Side-chain changes in a minibinder against a bacterial phosphoesterase

The target was a bacterial phosphoesterase: MSSKKILVLSDSHGHLGFIADILKIELDNVDMVVHLGDAWFDMKPFIRQIKEKQKEIMMIRGNIDEMRGDPNTPFIPEVENIEINQKKIMLTHGHLFEVHNNIEKLKFAAFSNGSKIVLFGHTHQPMAKEMNGILFFNPGAVEDGIYAIISVGESTSYKHFKLKNLI

The starting binder was: PSRELLREFRRVAGDQKSILMKAAKEQGIDEEEARRLFEEYARKALKVVLEDGGDDEKTLYEVYGIFNDMWDEFEEL

This is the structural model for those sequences.
């Protein structure tokens, strides 16, 4: 089976210009866009564009999202699971697992869930670390101009990117 | 409001306007109608900034929320 390429965004914190720049570069190259929260609603201007190009989009509720009473936030999951090439992928912002402290609660949840890949945000720190057969992956923060692409197939590959002109 | 909050507000509002006007052009929505929509919500957001009680982060999140409402209204055009 061919791999699925996922554009992974998180922690945009109102930097819509950065999202627009990233989509201009990457949207045609990927199959799916994931935003891991803080804030899911930063994607609102781009949802139609993404869908019109026949790309999937998933959005996850972060801690900042919960602070604003957007009427659609209750329909945005706090934790989501998808399966690509028989690999279970857990999507979360990470705040519910207190990942600022350490990732031990997230590791336990991922192991108990049977996850092969965990995409998380919140810390603003790019991360790609395999532990006990599970890939723990943080794309970094869009507000810092950082994002990632992950390809999920028979094997998994990934790369972090940084926008060049952050003035 | 702090100097930093005002600077961030100008950046946020600028991004919102640029992206909105581009979307309007691509979707065949009248330029003046889109501009009026932006100005309505920018005024609401600026009011929140000017009434800031000292928590810049919370105030910026309220600003983001106001512009989210702008996009909901834009989708109805």
């Amino acid at each position: 089976m061919s791999s699925k390429k996922i554009l992974v965004l998180s922690d945009s914190h109102g930097h819509l210009g950065f999202i627009a720049d990233i989509l201009k570069i990457e949207l045609d190259n990927v199959d799916m866009v994931v935003h891991l929260g803080d804030a899911w609603f930063d994607m609102k201007p781009f949802i139609r564009q993404i869908k019109e190009k026949q790309k999937e989009i998933m959005m996850i509720r972060g801690n900042i999202d919960e602070m604003r009473g957007d009427p659609n936030t209750p329909f945005i999951p706090e934790v989501e699971n998808i399966e690509i090439n028989q690999k279970k992928i857990m999507l979360t912002h990470g705040h519910l697992f207190e990942v600022h402290n350490n990732i031990e609660k997230l590791k336990f949840a991922a192991f108990s869930n049977g996850s092969k890949i965990v995409l998380f945000g919140h810390t603003h720190q790019p991360m790609a670390k395999e532990m006990n057969g599970i890939l723990f992956f943080n794309p970094g923060a869009v507000e810092d101009g950082i994002y990632a692409i992950i390809s999920v197939g028979e094997s998994t590959s990934y790369k972090h990117f940084k926008l060049k002109n952050l003035i | 409001p702090s100097r930093e909050l005002l600077r961030e507000f100008r950046r946020v509002a600028g991004d919102q306007k640029s992206i909105l006007m581009k979307a309007a052009k691509e979707q065949g929505i009248d330029e003046e109608e889109a501009r009026r929509l932006f100005e309505e919500y920018a005024r609401k957001a600026l009011k929140v900034v000017l009434e800031d009680g000292g928590d810049d982060e919370k105030t910026l999140y309220e600003v983001y929320g106001i512009f989210n409402d702008m996009w909901d209204e834009f989708e109805e055009l």

All structures and binding effects described here were predicted by computation, and none should be taken as an experimental result.

1. The first trial made the change G65Y in helix 3 of the binder, where the glycine backbone formed a hydrogen bond with target R68. Predicted affinity rose sharply, and the variant became the parent sequence, the best design so far and the base for further changes. The tyrosine lay against target F41 and R68 and hydrogen-bonded to the backbone of target I64, while binder E62 gained a salt bridge to target R68. A side chain here probably filled space that glycine had left empty, and replacing glycine may also have steadied the helix.

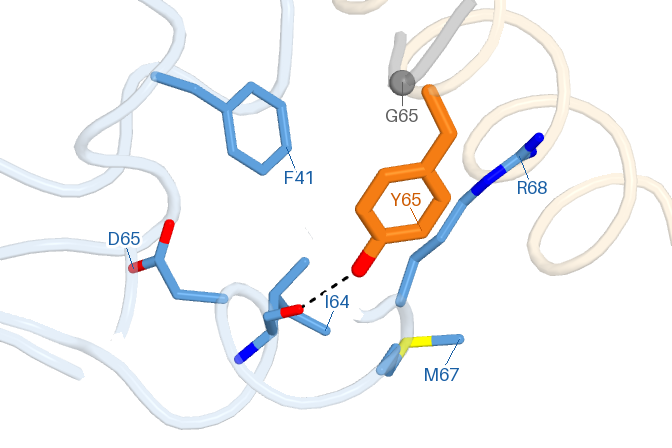
G65Y is shown with the old residue in gray, the new one in orange, and target F41, I64, D65, M67 and R68 in blue. These views use one predicted model apiece and draw its polar contacts as dashes; only those that persist from model to model count as bonds in the text.

2. W71F put a smaller aromatic ring in helix 3, where the tryptophan had rested on target P45. The variant scored far below the parent sequence and was dropped. It could not be placed on the target with confidence, so there were no new contacts to interpret. The broad indole ring may have supplied surface that phenylalanine could not match.

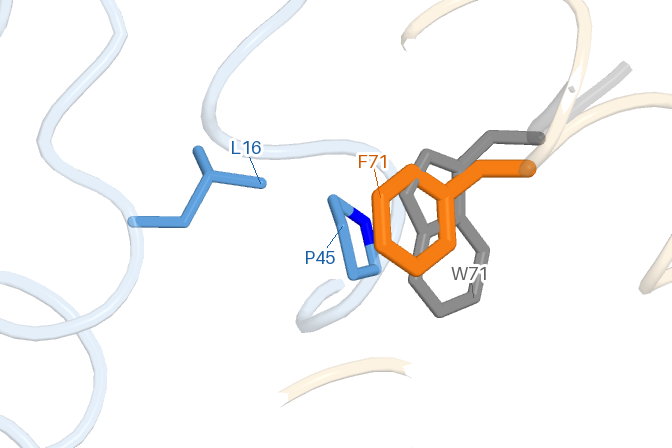
The binder change W71F is shown with target L16 and P45.

3. Y61R replaced a helix 3 tyrosine that hydrogen-bonded to target H13 and packed against target H13 and I64. Predicted affinity fell steeply, and Y61 stayed. The arginine touched target M67 instead, while binder Q16 gained contact with target L16 and binder Y65 with target I64. These gains apparently could not replace a ring that offered both flat packing surface and a hydroxyl group.

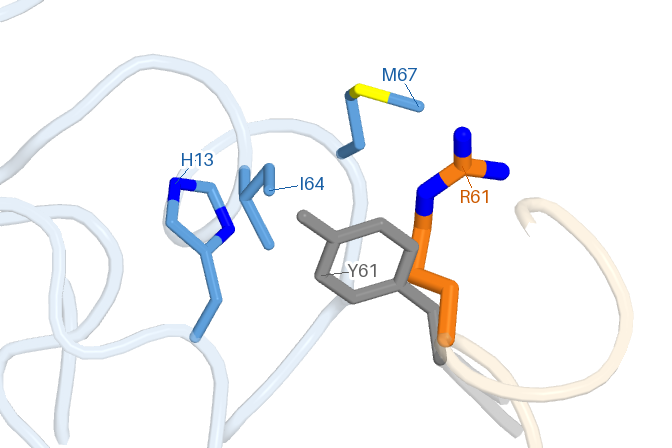
Y61R appears alongside target H13, I64 and M67.

4. In helix 1, Q27R changed a glutamine that leaned against target R48. This variant scored above the parent sequence and replaced it. The new arginine still packed against target R48, now bringing two positive charges close together. Arginines can stack despite their like charges, but the contacts did not clearly explain the gain.

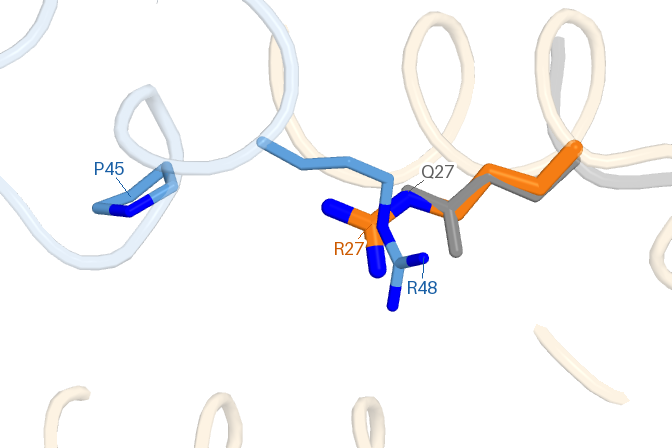
Target P45 and R48 are drawn around the binder change Q27R.

5. Q16R, also in helix 1, altered a glutamine that only grazed target L16. Predicted affinity rose, and the change was carried forward. The arginine packed against target L16 and hydrogen-bonded to the backbone of target G14. Binder I19 gained contact with target P45, while binder N68 lost its hydrogen bond and packing with target K44. Arginine probably suited this site because its long stem could cover a leucine while its polar tip reached the backbone.

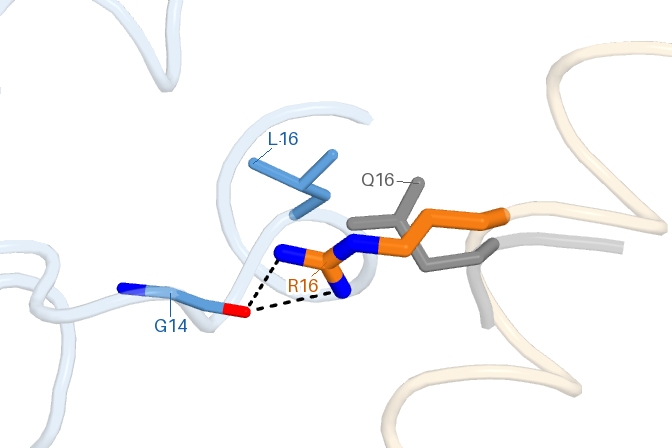
This close-up shows Q16R with target G14 and L16.

6. Y64V removed a helix 3 tyrosine that covered target H13 and G14 and hydrogen-bonded to the H13 backbone. Predicted affinity was essentially unchanged, and the parent sequence was retained. The valine made only glancing contact with target G14, F41 and D42. The tyrosine's interactions therefore seemed to bring little net benefit, as can happen when a hydrogen bond merely replaces one made with water.

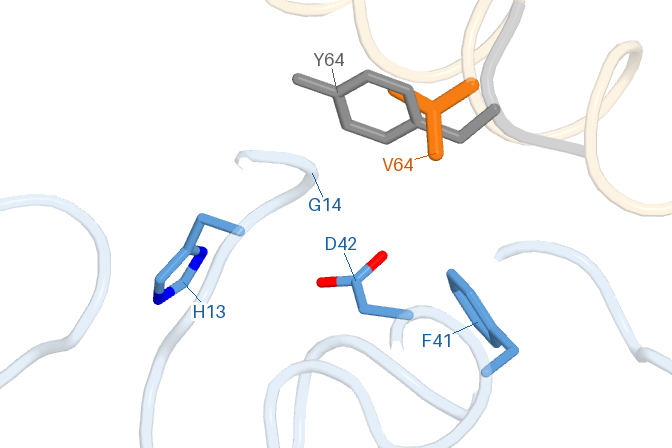
Y64V is pictured with target H13, G14, F41 and D42.

7. I19Y enlarged a helix 1 residue that sat among target L16, A20, P45 and F46. The result was a large fall in predicted affinity, so isoleucine was kept. No reliable binding arrangement emerged for the variant. A long, rigid ring with a polar tip was probably a poor fit for this hydrophobic patch.

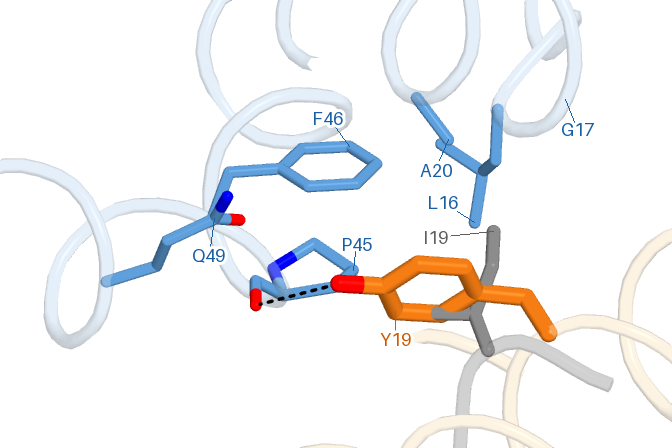
I19Y is shown with target residues including L16, A20, P45 and F46.

8. R11S shortened a helix 1 arginine that lay against target H15. The variant scored below the parent sequence and was set aside. Serine made no lasting contact with the target, and binder I19 lost touch with target A20, although binder N68 regained its hydrogen bond and packing with target K44. Serine was likely too short to reach the histidine.

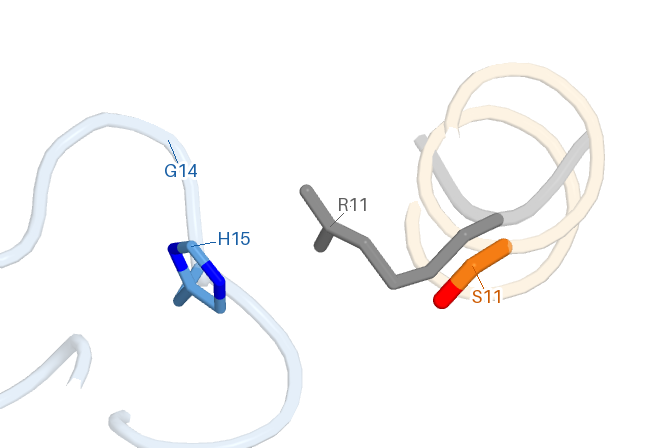
The view of R11S includes target G14 and H15.

9. This trial combined R27Y and Y65M. Binder R27 had packed against the like-charged target R48, and binder Y65 against target F41 and R68. Predicted affinity rose, and both changes entered the parent sequence. Y27 kept the packing with target R48 and added a hydrogen bond to the backbone of target Q49, while M65 touched target F41, R68 and D70. Binder Y61 gained contact with target R68, and binder E75 lost its salt bridge to target R48. Relief of charge repulsion or the fit of a flexible methionine could have helped, but the trial did not separate the two changes.

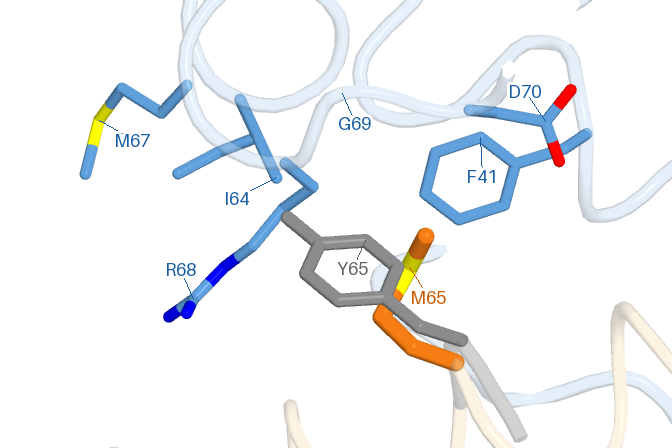
Y65M is shown with target residues including F41, R68 and D70.

10. W71F was tried again in the new parent sequence, where the tryptophan contacted target L16, K44 and P45. Predicted affinity fell, and the change was not kept. Phenylalanine still reached target L16 and P45 but not K44, against which binder D72 now packed. The penalty was milder than in trial 2, yet both results suggested that the site favored the larger ring.

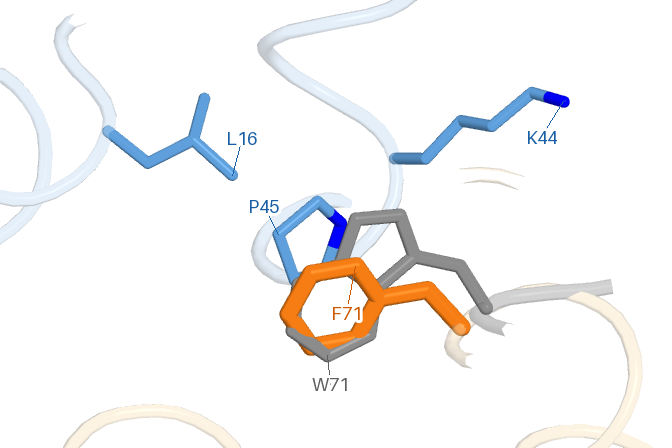
W71F appears with target L16, K44 and P45.

11. Y27R was paired with W71F. Binder Y27 had packed against target R48 and bonded to the Q49 backbone, while binder W71 had covered target L16, K44 and P45. The pair scored far below the parent sequence and was discarded. R27 kept the packing but lost the hydrogen bond and put like charge beside target R48, and F71 again missed target K44. Binder N68 left target F41, although binder R11 regained target H15 and binder E75 its salt bridge to target R48. Because the fall exceeded that for W71F alone, tyrosine appeared preferable to arginine at position 27, at least alongside F71.

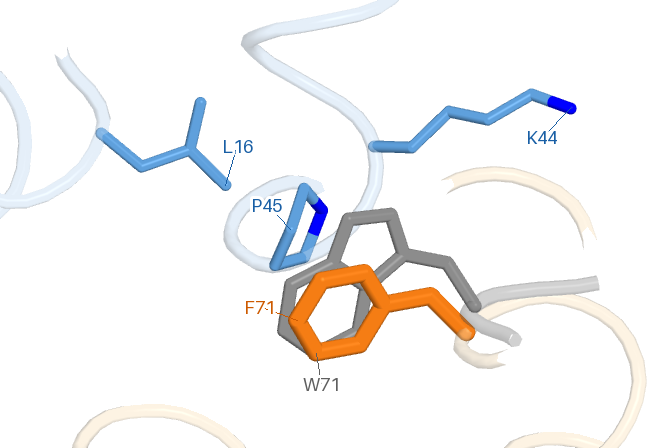
The W71F change of this pair is drawn with target L16, K44 and P45.

12. N68F placed an aromatic ring in helix 3, where asparagine had touched target F41. Predicted affinity fell a long way, leaving the parent sequence as it was. The phenylalanine packed against target W40, F41 and K44. Elsewhere, binder R11 met target H15, and binder D15 and Y27 gained hydrogen bonds to the target's L16 backbone and E52, respectively. However, binder D15 lost target G17, and binder I19 lost target L16 and A20. The bulky ring may have shifted the binder and loosened the fit of helix 1.

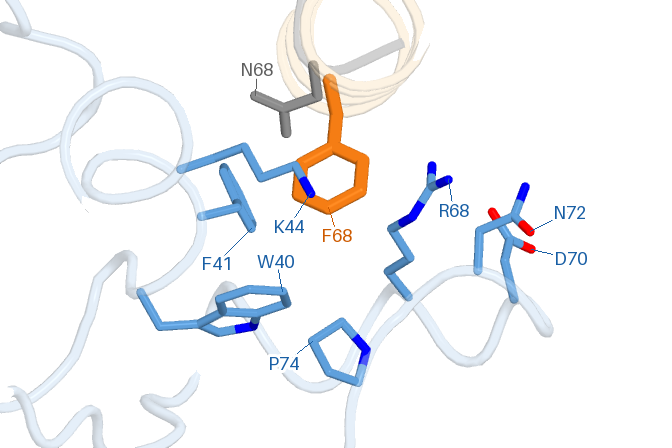
N68F is pictured with target residues including W40, F41 and K44.

13. Y64R changed the tyrosine that lay over target H13 and G14 and bonded to the H13 backbone. The variant scored far below the parent sequence and was not adopted. Arginine touched only target G14, while binder Y61 lost its hydrogen bond to target H13 and binder M65 its contact with target D70. Since valine had been tolerated, removal of the tyrosine was an unlikely explanation. More probably, arginine's charge or length disturbed the neighboring interactions.

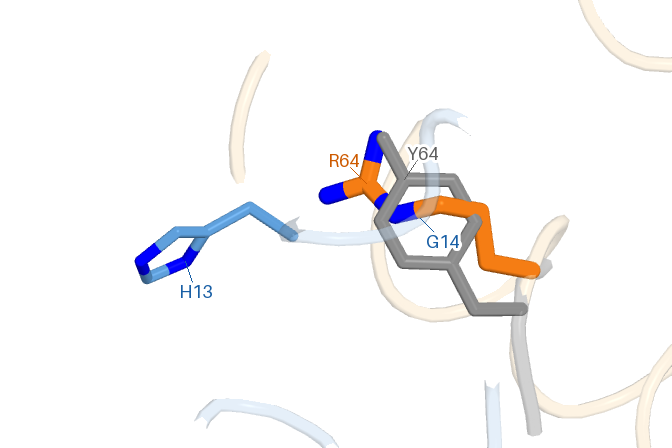
Target H13 and G14 are shown beside the binder change Y64R.

14. D15K and W71M were made together. Binder D15 had rested against target G17, and binder W71 against target L16, K44 and P45. Predicted affinity fell sharply, and neither change was carried forward. The modelled complex was too uncertain for its contacts to be read. Losing tryptophan had been costly before, but the charge reversal at position 15 might also have contributed, and neither change was tested alone.

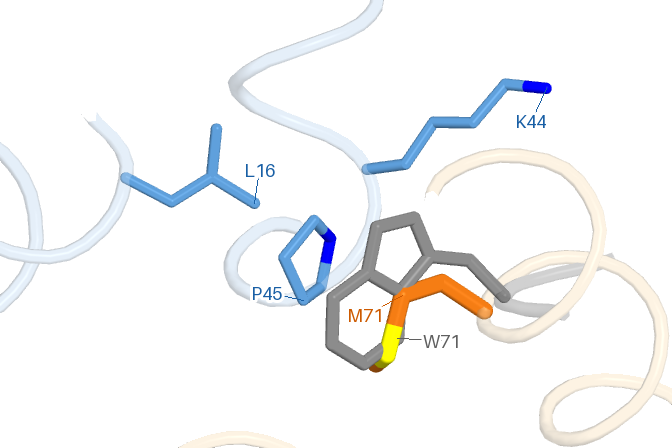
W71M is shown with target L16, K44 and P45, with the variant laid onto the pose of the parent sequence.

15. N68V put a small, branched hydrophobic residue in place of the asparagine next to target F41. It scored far below the parent sequence, and N68 remained. Valine packed against target F41 and K44, while binder W71 lost its contact with that lysine. Together with N68F, this suggested that the position favored a polar side chain, perhaps because hydrophobic ones crowded the charged target K44 without offering it a bonding partner.

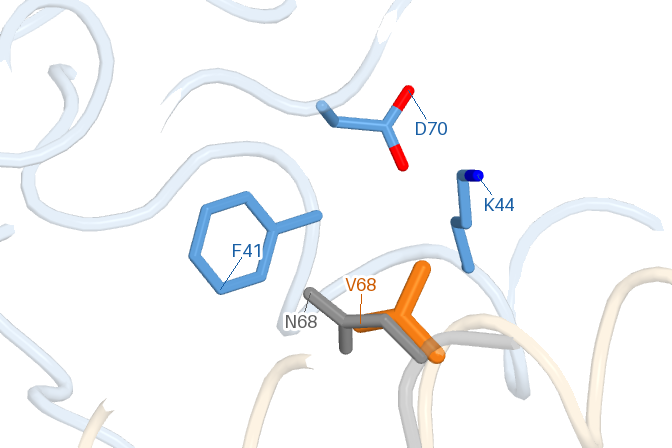
This close-up shows N68V with target F41, K44 and D70.

16. D72N neutralized a helix 3 aspartate that formed a salt bridge with target K44 and sat near the like-charged target D70. A steep fall in predicted affinity followed, so the aspartate was retained. Asparagine made a hydrogen bond to target K44, binder N68 gained one to target D70, and binder W71 lost contact with target K44. The salt bridge was probably worth more than the nearby repulsion cost.

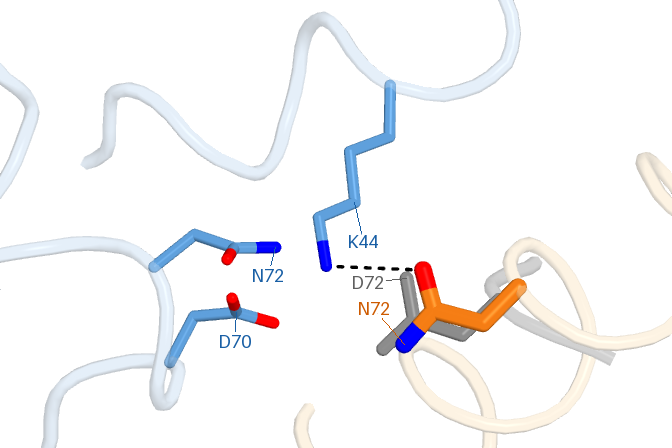
The binder change D72N is drawn with the target's K44, D70 and N72.

17. I19V trimmed a methyl group from the isoleucine that contacted target L16, A20, P45 and F46. Predicted affinity fell greatly, and the change was rejected. Valine kept the other partners but no longer reached target A20. Binder D15 exchanged its packing against target G17 for a hydrogen bond to the target L16 backbone, and binder R11 gained packing and a hydrogen bond with target H15. Meanwhile, binder Y61 lost its hydrogen bond to target H13, and binder M65 lost target R68. Taken with I19Y, this suggested that a close size match at position 19 helped seat both helices.

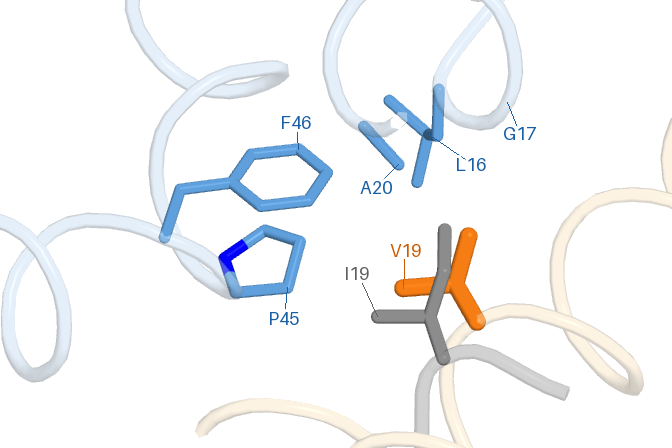
I19V appears with target L16, G17, A20, P45 and F46.

The best design overall came from trial 9 and differed from the start by Q16R, Q27Y and G65M. It scored far above the starting binder, and its interface was predicted with confidence.

Its sequence was: PSRELLREFRRVAGDRKSILMKAAKEYGIDEEEARRLFEEYARKALKVVLEDGGDDEKTLYEVYMIFNDMWDEFEEL

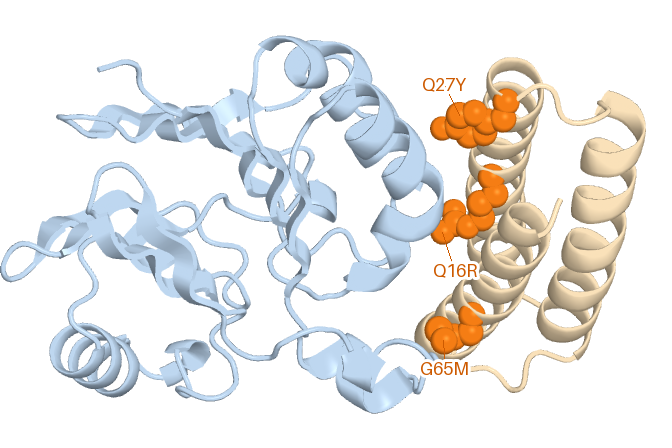
The whole final complex is shown with the target in pale blue, the binder in pale orange, and the side chains that differ from the start as orange spheres.

On binder helix 1, the predictions favored isoleucine at 19, sized to the hydrophobic patch of target L16, A20, P45 and F46. They also favored a long arginine at 16, which reached target L16 and the G14 backbone, and apparently tyrosine at 27, which lay against target R48 without adding positive charge. Arginine was preferred to serine at 11, although its contact with target H15 was absent from the final model.

On binder helix 3, they favored tyrosine at 61 against target H13, and a substantial side chain such as methionine or tyrosine at 65 against target F41 and R68. Further along, they favored a small polar asparagine at 68, tryptophan at 71 across target L16, K44 and P45, and a negative charge at 72 to pair with target K44. Position 64 accepted either tyrosine or valine.

The changes to avoid, by these predictions, were tyrosine or valine at binder position 19, a smaller ring at 71, arginine at 61 or 64, hydrophobic replacements at 68, and loss of the charge at 72. Added contacts alone did not ensure higher predicted affinity, which seemed to depend as much on preserving the fit of the surrounding residues.